# Substitutions at the interface of an antibody Fv with acylphosphatase

The target is an acylphosphatase from Bacillota: MERRKYLFKGRVQGVGFRFRCFSIANELKLTGFVKNEYDGSVSMEVQGEGMIIERMIEKLYQQPFIEIEQIHYHLLNIKENEKSFEIRY

The starting Fv, numbered sequentially along each chain, is: VH: QVQLVQSGAEVKKPGASVKVSCKASGYSLTFPLMHWVRQAPGQGLEWMGYINLGTGRAKYNEKFKGKATMTSDTSASTAYMELSSLRSDDTAVYYCARFTQHGLDDNDYWGQGTTVTVSS VL: DIVMTQSPSTLSASVGDRVTITCKASQSINDYLAWYQQKPGKAPKLLISDADTLQSGVPSRFSGSGSGTEFTLTISSLQPDDFATYFCQQYDDTPYTFGQGTKLEIK

Backbone model:
Amino acid sequence: MERRKYLFKGRVQGVGFRFRCFSIANELKLTGFVKNEYDGSVSMEVQGEGMIIERMIEKLYQQPFIEIEQIHYHLLNIKENEKSFEIRY
Amino acid sequence: QVQLVQSGAEVKKPGASVKVSCKASGYSLTFPLMHWVRQAPGQGLEWMGYINLGTGRAKYNEKFKGKATMTSDTSASTAYMELSSLRSDDTAVYYCARFTQHGLDDNDYWGQGTTVTVSS
Amino acid sequence: DIVMTQSPSTLSASVGDRVTITCKASQSINDYLAWYQQKPGKAPKLLISDADTLQSGVPSRFSGSGSGTEFTLTISSLQPDDFATYFCQQYDDTPYTFGQGTKLEIK
């Protein structure tokens, strides 16, 4: 069980990326949130088993119309009692 | 572990074309971008662009649009780069590379380079 | 395009010396900068990413620093294996660009 903060750079805004994060996270039963950043990037906090989080990332690379050029991430402290994955605005 | 093996050296006349291949073994779908970088004799490195091996989509450095065409064969884990209308200043070593994703998890991987020589 | 300017272009030094190579970006690139080592006839080897993060298997005598527009690579005690050409590369925005290189020669 771990929590990761990701920054995604590339063709990631205006292409349904946050909805794909939401859909895939719920399919994989991961919790957290995703939001657009002002600079055109997308940030995501995601919590679950590390292998399952990596499976989410693999699925995101394969989505149509999305192009992830770079990923940066670091570990965060676990957030207790988080129950959902949300899109934040 | 990922290895990138490129096709062999090519000698071409001006006006011809050349197609360089880059075969990945130990390939991971986590990082599907294959970059191309050139290095002219005695010169620095120039990023040419990338291709997504999973989708076949490419992004080009504007300098190389119309010169380079990147394609892929996903089932063979192979990227291709074709250079058209070759000129003597296209003489260079061409590398394929997988760049690290910044954070905790991946290394850079580079092909051995393919020397393309354009001479009359 | 973001222009990366390295200095010096050539550096002569002796084994045991402390060596510093500088890279300047034409605009802020935050810390999205890599340092590569290249030996003749070989592909570049990544030494440092994110300005200061040492890659696995790279000797601890290599270090990086800087953010924004000015960056340095330092070799604290030069070894015979360190004679090579060094490049910085920005990956903040496409096209990704490299510095022109610094050739480190034995004195």

Every complex described here is a computed model, and every binding outcome is a prediction rather than a measurement.

## The heavy-chain CDR1 and CDR3 loops

The first step makes the substitution heavy T30V, at a threonine that only grazes E58 and Y61 on the target helix. Predicted affinity rises, and the variant becomes the reference, the best design so far and the basis for further substitutions. The valine rests against target E54 and E58, and heavy L29 also reaches E58, although heavy F31 leaves target Y61. A methyl group in place of the hydroxyl probably suits the nonpolar stems of the glutamates.

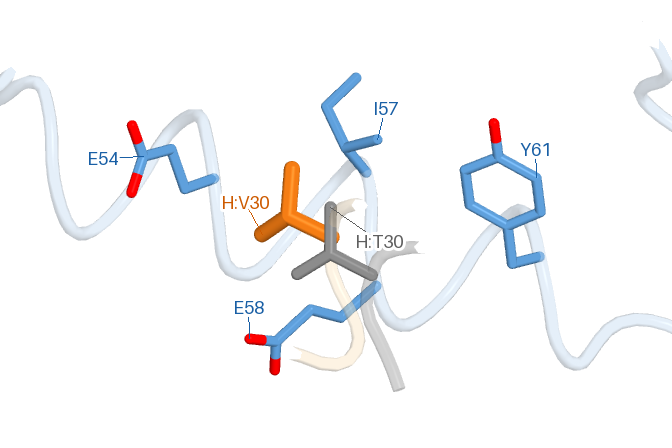
Heavy T30V, with the old side chain in gray, the new one in orange, and target E54, I57, E58 and Y61 in blue. Each close-up shows one of several predicted models, with close polar atoms joined by dashes; the text follows the consensus of the predictions, so the two can differ.

The second step combines heavy P32L, H102T and L104S. The proline lies against target Y61, the histidine contacts target H72 and pairs its backbone with that of Y73, and the leucine brushes Y73. By the model, the variant is far less likely to bind, and it is set aside. It cannot be placed reliably on the target, so any explanation is tentative: CDR1 may lose rigidity while CDR3 loses surface with which to cover aromatic rings.

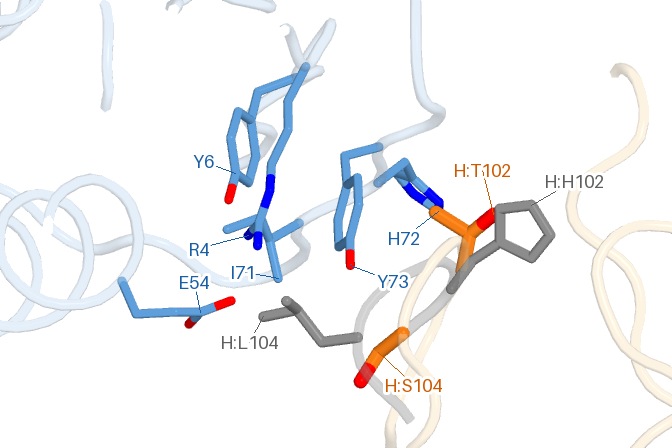
Heavy H102T and L104S, shown with target I71, H72 and Y73.

## The light-chain CDR1 and CDR2 loops

Light Y32V and D50T replace a tyrosine that leans on target K9 and H72 and an aspartate at the fringe of H72. Predicted affinity falls sharply, leaving the reference unchanged. No dependable arrangement of the complex emerges. Valine may be too short to span target strands as the tyrosine ring does, but the loss of the aspartate could also matter.

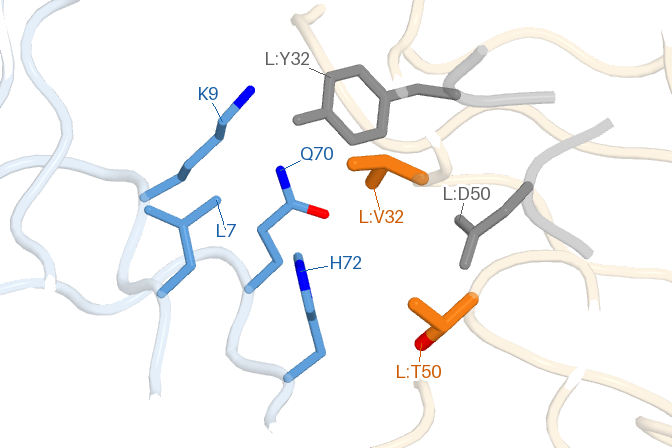
Light Y32V and D50T, shown with target L7, K9, Q70 and H72.

## The target helix and the neighbouring strand

The fourth step introduces heavy F31Y and G54L, at positions with no persistent target contact in the reference. The model rates binding as more likely, and both are carried forward. The tyrosine lies against target I57 and I71 and hydrogen-bonds to target Y6, while the leucine meets target Q62. Heavy L29 and V30 give up contact with target E58. Either substitution could account for the gain, since each appears to bury additional surface.

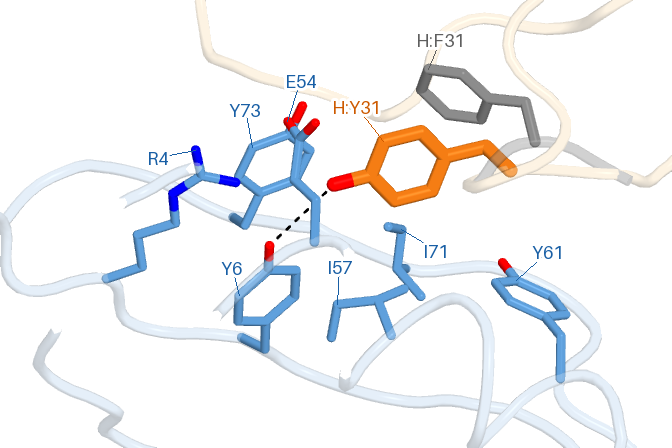
Heavy F31Y among target residues including Y6, I57, Y61 and I71.

Heavy V30F, Y31F and H102R come next. The valine touches target E54 and I57, the tyrosine engages target Y6, I57 and I71, and the histidine sits on target H72. Computed affinity drops steeply, and the reference stands. All three new side chains make only glancing contacts, and the hydrogen bond to target Y6 disappears. One plausible reading is that a ring at heavy position 30 is too bulky to seat against the helix, though this step does not isolate it.

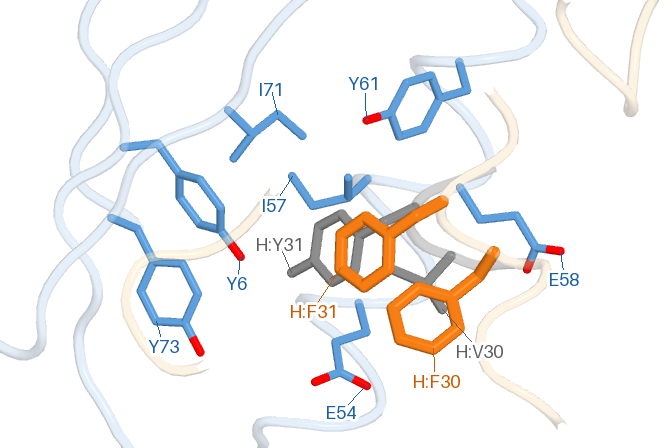
Heavy V30F and Y31F, shown with target Y6, E54, I57, Y61 and I71.

The sixth step joins heavy H102R to heavy L29K and L104I. Beforehand, the histidine contacts target H72, heavy L29 skims target E58, and heavy L104 rests on target Y73. Predicted affinity rises, and all three enter the reference. The lysine forms a salt bridge with target E58, and the isoleucine covers target I71 as well as Y73. The arginine lies along target H72 and uses its backbone to hydrogen-bond with H72 and Y73. Heavy Q101 gains a bond to the backbone of target I71, whereas heavy Y31 loses target Y6 and I57. Closer pairing of CDR3 with the strand and charge complementarity at the helix may both contribute. The result also suggests that arginine alone does not explain the preceding loss.

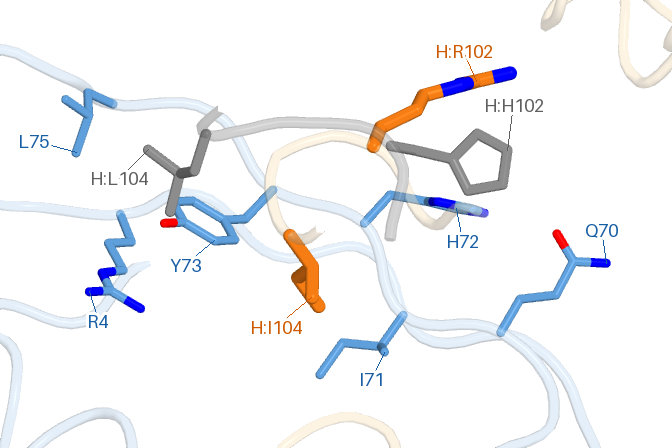
Heavy H102R and L104I beside target Q70, I71, H72 and Y73.

Heavy L33Y and Q101S alter a leucine that spans target Y61 and E69 and a glutamine that contacts target I71 and H72 while bonding to the I71 backbone. Binding becomes much less likely in the model, and neither is retained. The prediction settles on no trustworthy pose. Tyrosine may fit poorly between helix and strand, and serine is probably too short to reproduce the glutamine's contacts.

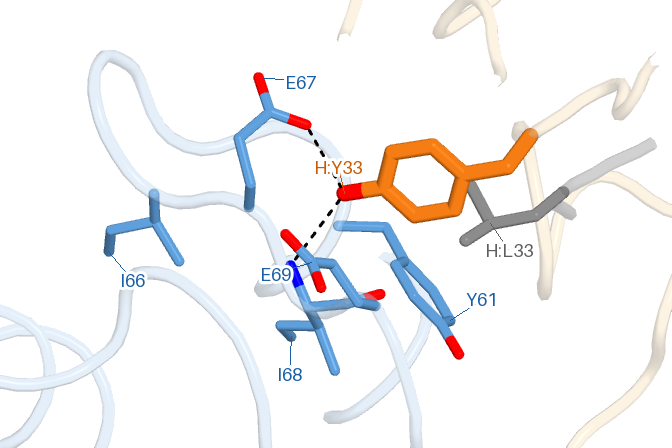
Heavy L33Y, shown with target Y61, E67, I68 and E69.

The eighth step changes a tyrosine on each chain, through heavy Y31E and light Y32L. The former touches target I71 and the latter target K9. A large fall in predicted affinity follows, so both tyrosines stay. The leucine still reaches target K9, but the glutamate trades I71 for a hydrogen bond to target Y61. Heavy K29 also loses its salt bridge, and heavy L33 its contact with target Y61. A carboxylate is likely a poor partner for a nonpolar patch beside an acidic helix, although the light-chain change may share responsibility.

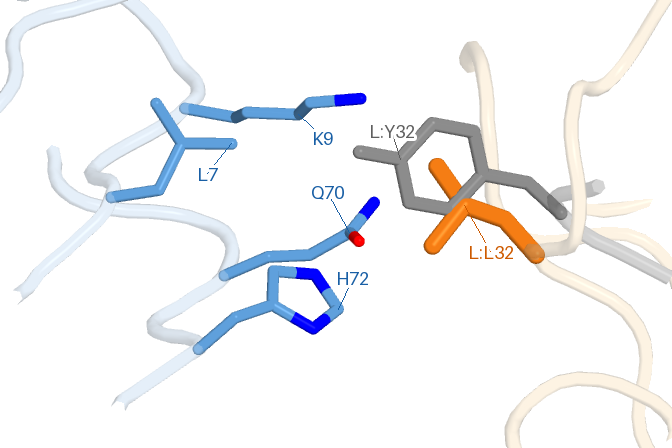
Light Y32L, shown with target L7, K9, Q70 and H72.

## Target E67, E69 and their surroundings

Heavy K59R and T100R replace a lysine that forms a salt bridge with target E69 and a threonine with no lasting target contact. Modelled affinity rises, and the pair joins the reference. Heavy R59 lies against target E67, but lacks the salt bridge and approaches the like charge of target R11. Heavy R100 finds no steady partner, while heavy R57 gains a hydrogen bond to the backbone of target I66. These contacts do not clearly explain the improvement.

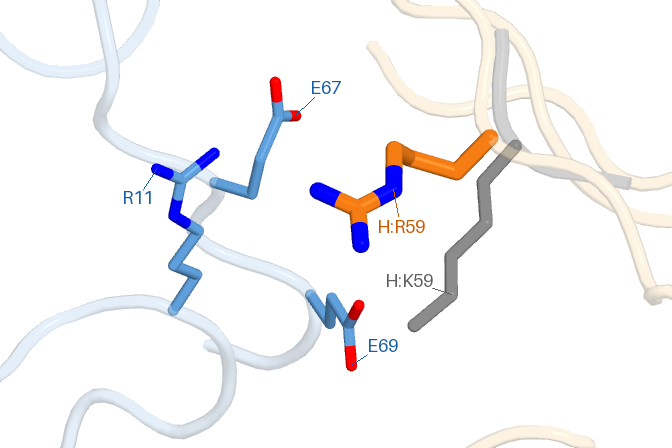
Heavy K59R beside target R11, E67 and E69.

In the tenth step, heavy L54V shortens the leucine resting on target Q62, and heavy G103F replaces a glycine whose backbone bonds to target Y73. The variant is predicted to be far less likely to bind and is dropped. The valine no longer holds target Q62, and the phenylalanine lies against target E54 and I57, without the bond to Y73. Accommodating the ring may pull CDR3 away from the strand, compounding the lost reach in CDR2.

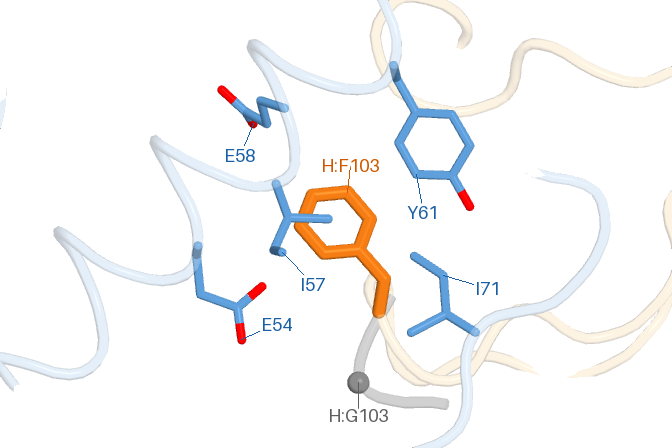
Heavy G103F with target E54, I57, E58, Y61 and I71, the old binder superimposed on the new pose.

The next step combines heavy L33Y with light Y91N and Y96H. The leucine contacts target Y61 and E69, and both tyrosines hydrogen-bond to target Q70, light Y91 through its backbone. Predicted affinity falls markedly, and the reference is kept. Heavy Y33 contacts target Y61 and I68 and bonds to target E67 and the I68 backbone. Light N91 preserves the bond to target Q70, but light H96 disengages, and heavy Q101 leaves target H72. The added hydrogen bonds apparently fail to compensate for the disturbance along the strand.

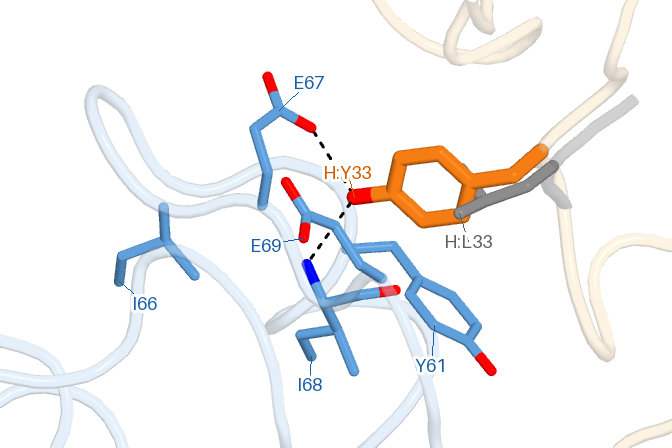
Heavy L33Y near target Y61, I66, E67, I68 and E69.

Heavy L33N and N52F change the same bridging leucine and an asparagine that bonds to the backbone of target Y61. The model makes this variant much less likely to bind, and it is not pursued. Heavy N33 only brushes target I68 and E69, while heavy F52 rests on target E67 with a side chain that cannot hydrogen-bond. The exchange probably costs both the nonpolar cover of the target Y61 ring and the polar partner of its backbone.

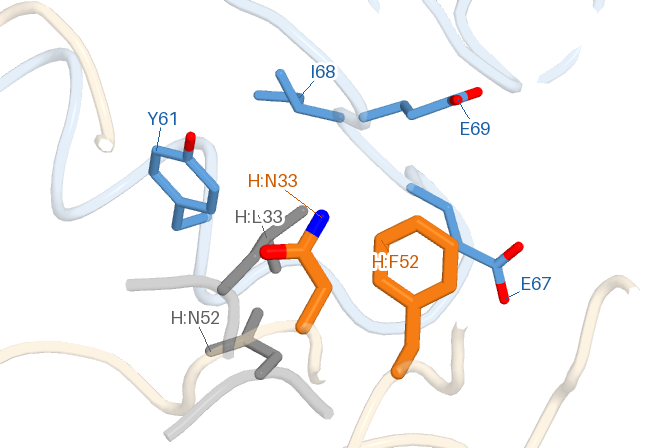
Heavy L33N and N52F, shown with target Y61, E67, I68 and E69.

## The target helix and the loop that follows it

The thirteenth step comprises heavy V30M, L54F and Q101M. On the target, the valine touches E54 and I57, the leucine Q62, and the glutamine I71 and H72. Computed affinity falls far below that of the reference, which is retained. Heavy M30 keeps the helix contacts, but heavy F54 loses target Q62 and heavy M101 scarcely reaches target I71. The backbone bonds from heavy R102 to target H72 and Y73 also vanish. Methionine lacks the glutamine's amide, which may help align CDR3 with the strand.

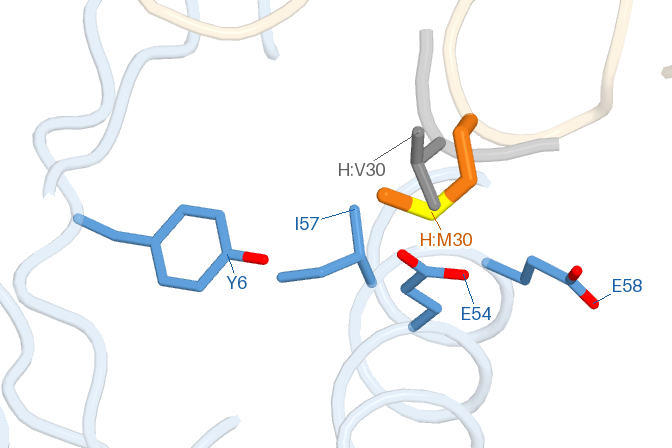
Heavy V30M beside target Y6, E54, I57 and E58.

Heavy R57K, made alone, replaces an arginine that bonds to the backbones of target Q63 and I66 and forms a salt bridge with target E67. Predicted affinity is essentially unchanged, and the reference keeps its arginine. The lysine merely grazes target P64, but heavy R59 now forms salt bridges with target E67 and E69. This neighbouring charge may compensate for the lost interactions.

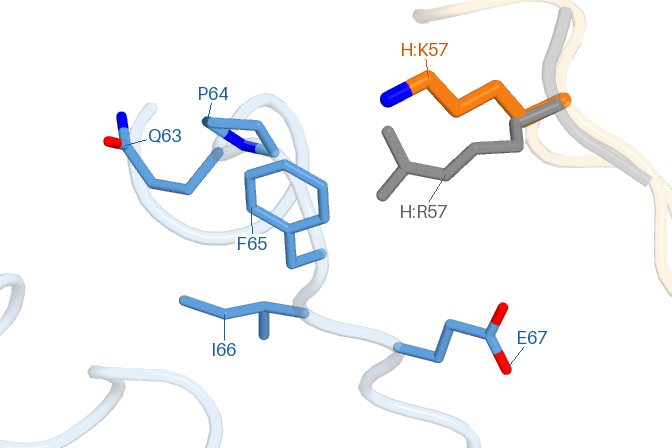
Heavy R57K, shown with target Q63, P64, F65, I66 and E67.

Heavy V30T and Y31F restore the starting residues where valine contacts target E54 and I57 and tyrosine contacts target I71. Binding is less likely by the model, and the reference holds. Both replacements touch the same target residues as before, so the contacts leave the decline unexplained. Subtler differences in fit, or in the cost of burying a hydroxyl, may be involved.

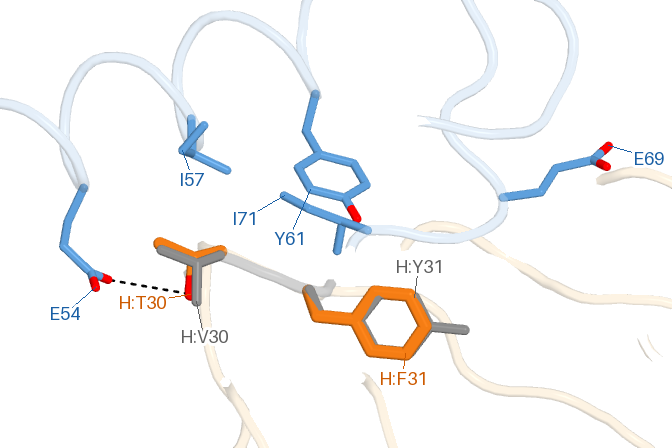
Heavy V30T and Y31F, shown with target E54, I57, Y61 and I71.

Heavy P32L and R57W replace the proline on target Y61 and the arginine that engages target Q63, I66 and E67. Predicted affinity falls greatly, and neither is adopted. The complex is too uncertain for contacts to be assigned. Both variants containing heavy P32L behave this way, which suggests that proline shapes CDR1, but neither isolates it, and a bulky, uncharged tryptophan could itself be disruptive.

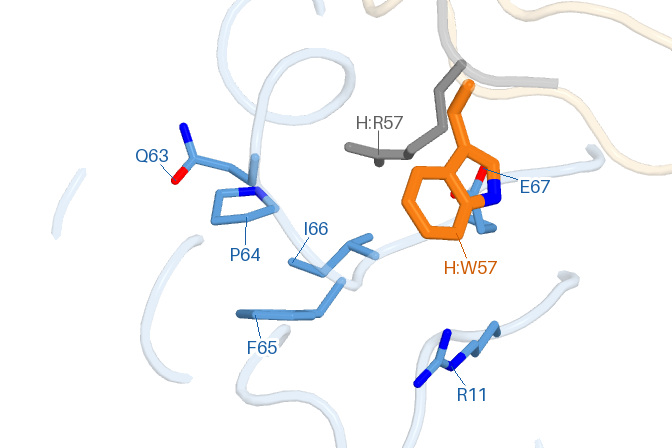
Heavy R57W with target Q63, P64, I66 and E67, the variant superimposed on the earlier design's pose.

## The interface as a whole

The best design overall is the reference established in the ninth step, with a predicted affinity far above that of the start and a confidently modelled interface. It carries heavy L29K, T30V, F31Y, G54L, K59R, T100R, H102R and L104I, with the light chain unchanged.

Its sequence is: VH: QVQLVQSGAEVKKPGASVKVSCKASGYSKVYPLMHWVRQAPGQGLEWMGYINLLTGRARYNEKFKGKATMTSDTSASTAYMELSSLRSDDTAVYYCARFRQRGIDDNDYWGQGTTVTVSS VL: DIVMTQSPSTLSASVGDRVTITCKASQSINDYLAWYQQKPGKAPKLLISDADTLQSGVPSRFSGSGSGTEFTLTISSLQPDDFATYFCQQYDDTPYTFGQGTKLEIK

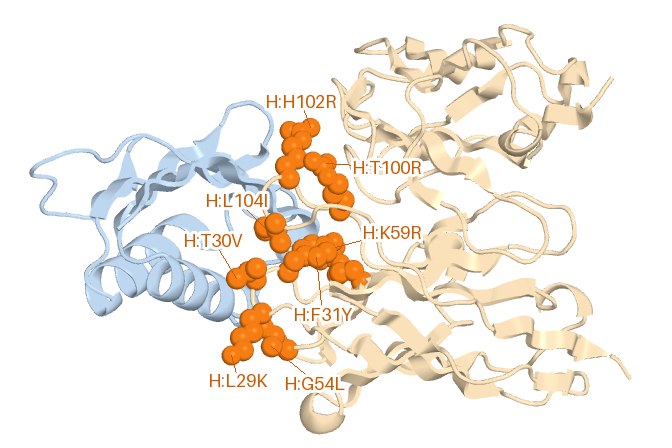
The final complex, with the target in pale blue, the binder in pale orange and side chains that differ from the start as orange spheres.

Along the target helix, the predictions favor a positive charge at heavy 29 near target E58, a compact nonpolar residue at heavy 30, and tyrosine at heavy 31 reaching across to target I71. Heavy P32 and L33 cover target Y61, heavy N52 bonds to its backbone, and heavy L54 meets target Q62. Near target E67 and E69, they favor basic residues at heavy 57 and 59, with lysine about as suitable as arginine at 57.

Along the strand from target I71 to Y73, the preferred CDR3 combines hydrogen bonding with nonpolar cover, through heavy Q101, R102, G103 and I104. The light chain completes the site, with light Y32 and D92 on target K9 and light Y91 and Y96 on target Q70.

The predictions disfavor variants that put aromatic bulk at heavy 30, 33, 52, 54, 57 or 103, place an acid at heavy 31, or give up heavy P32, heavy Q101 or the contacting light-chain tyrosines. Because these substitutions are tested only in combination, each is a reason for caution rather than an established individual effect.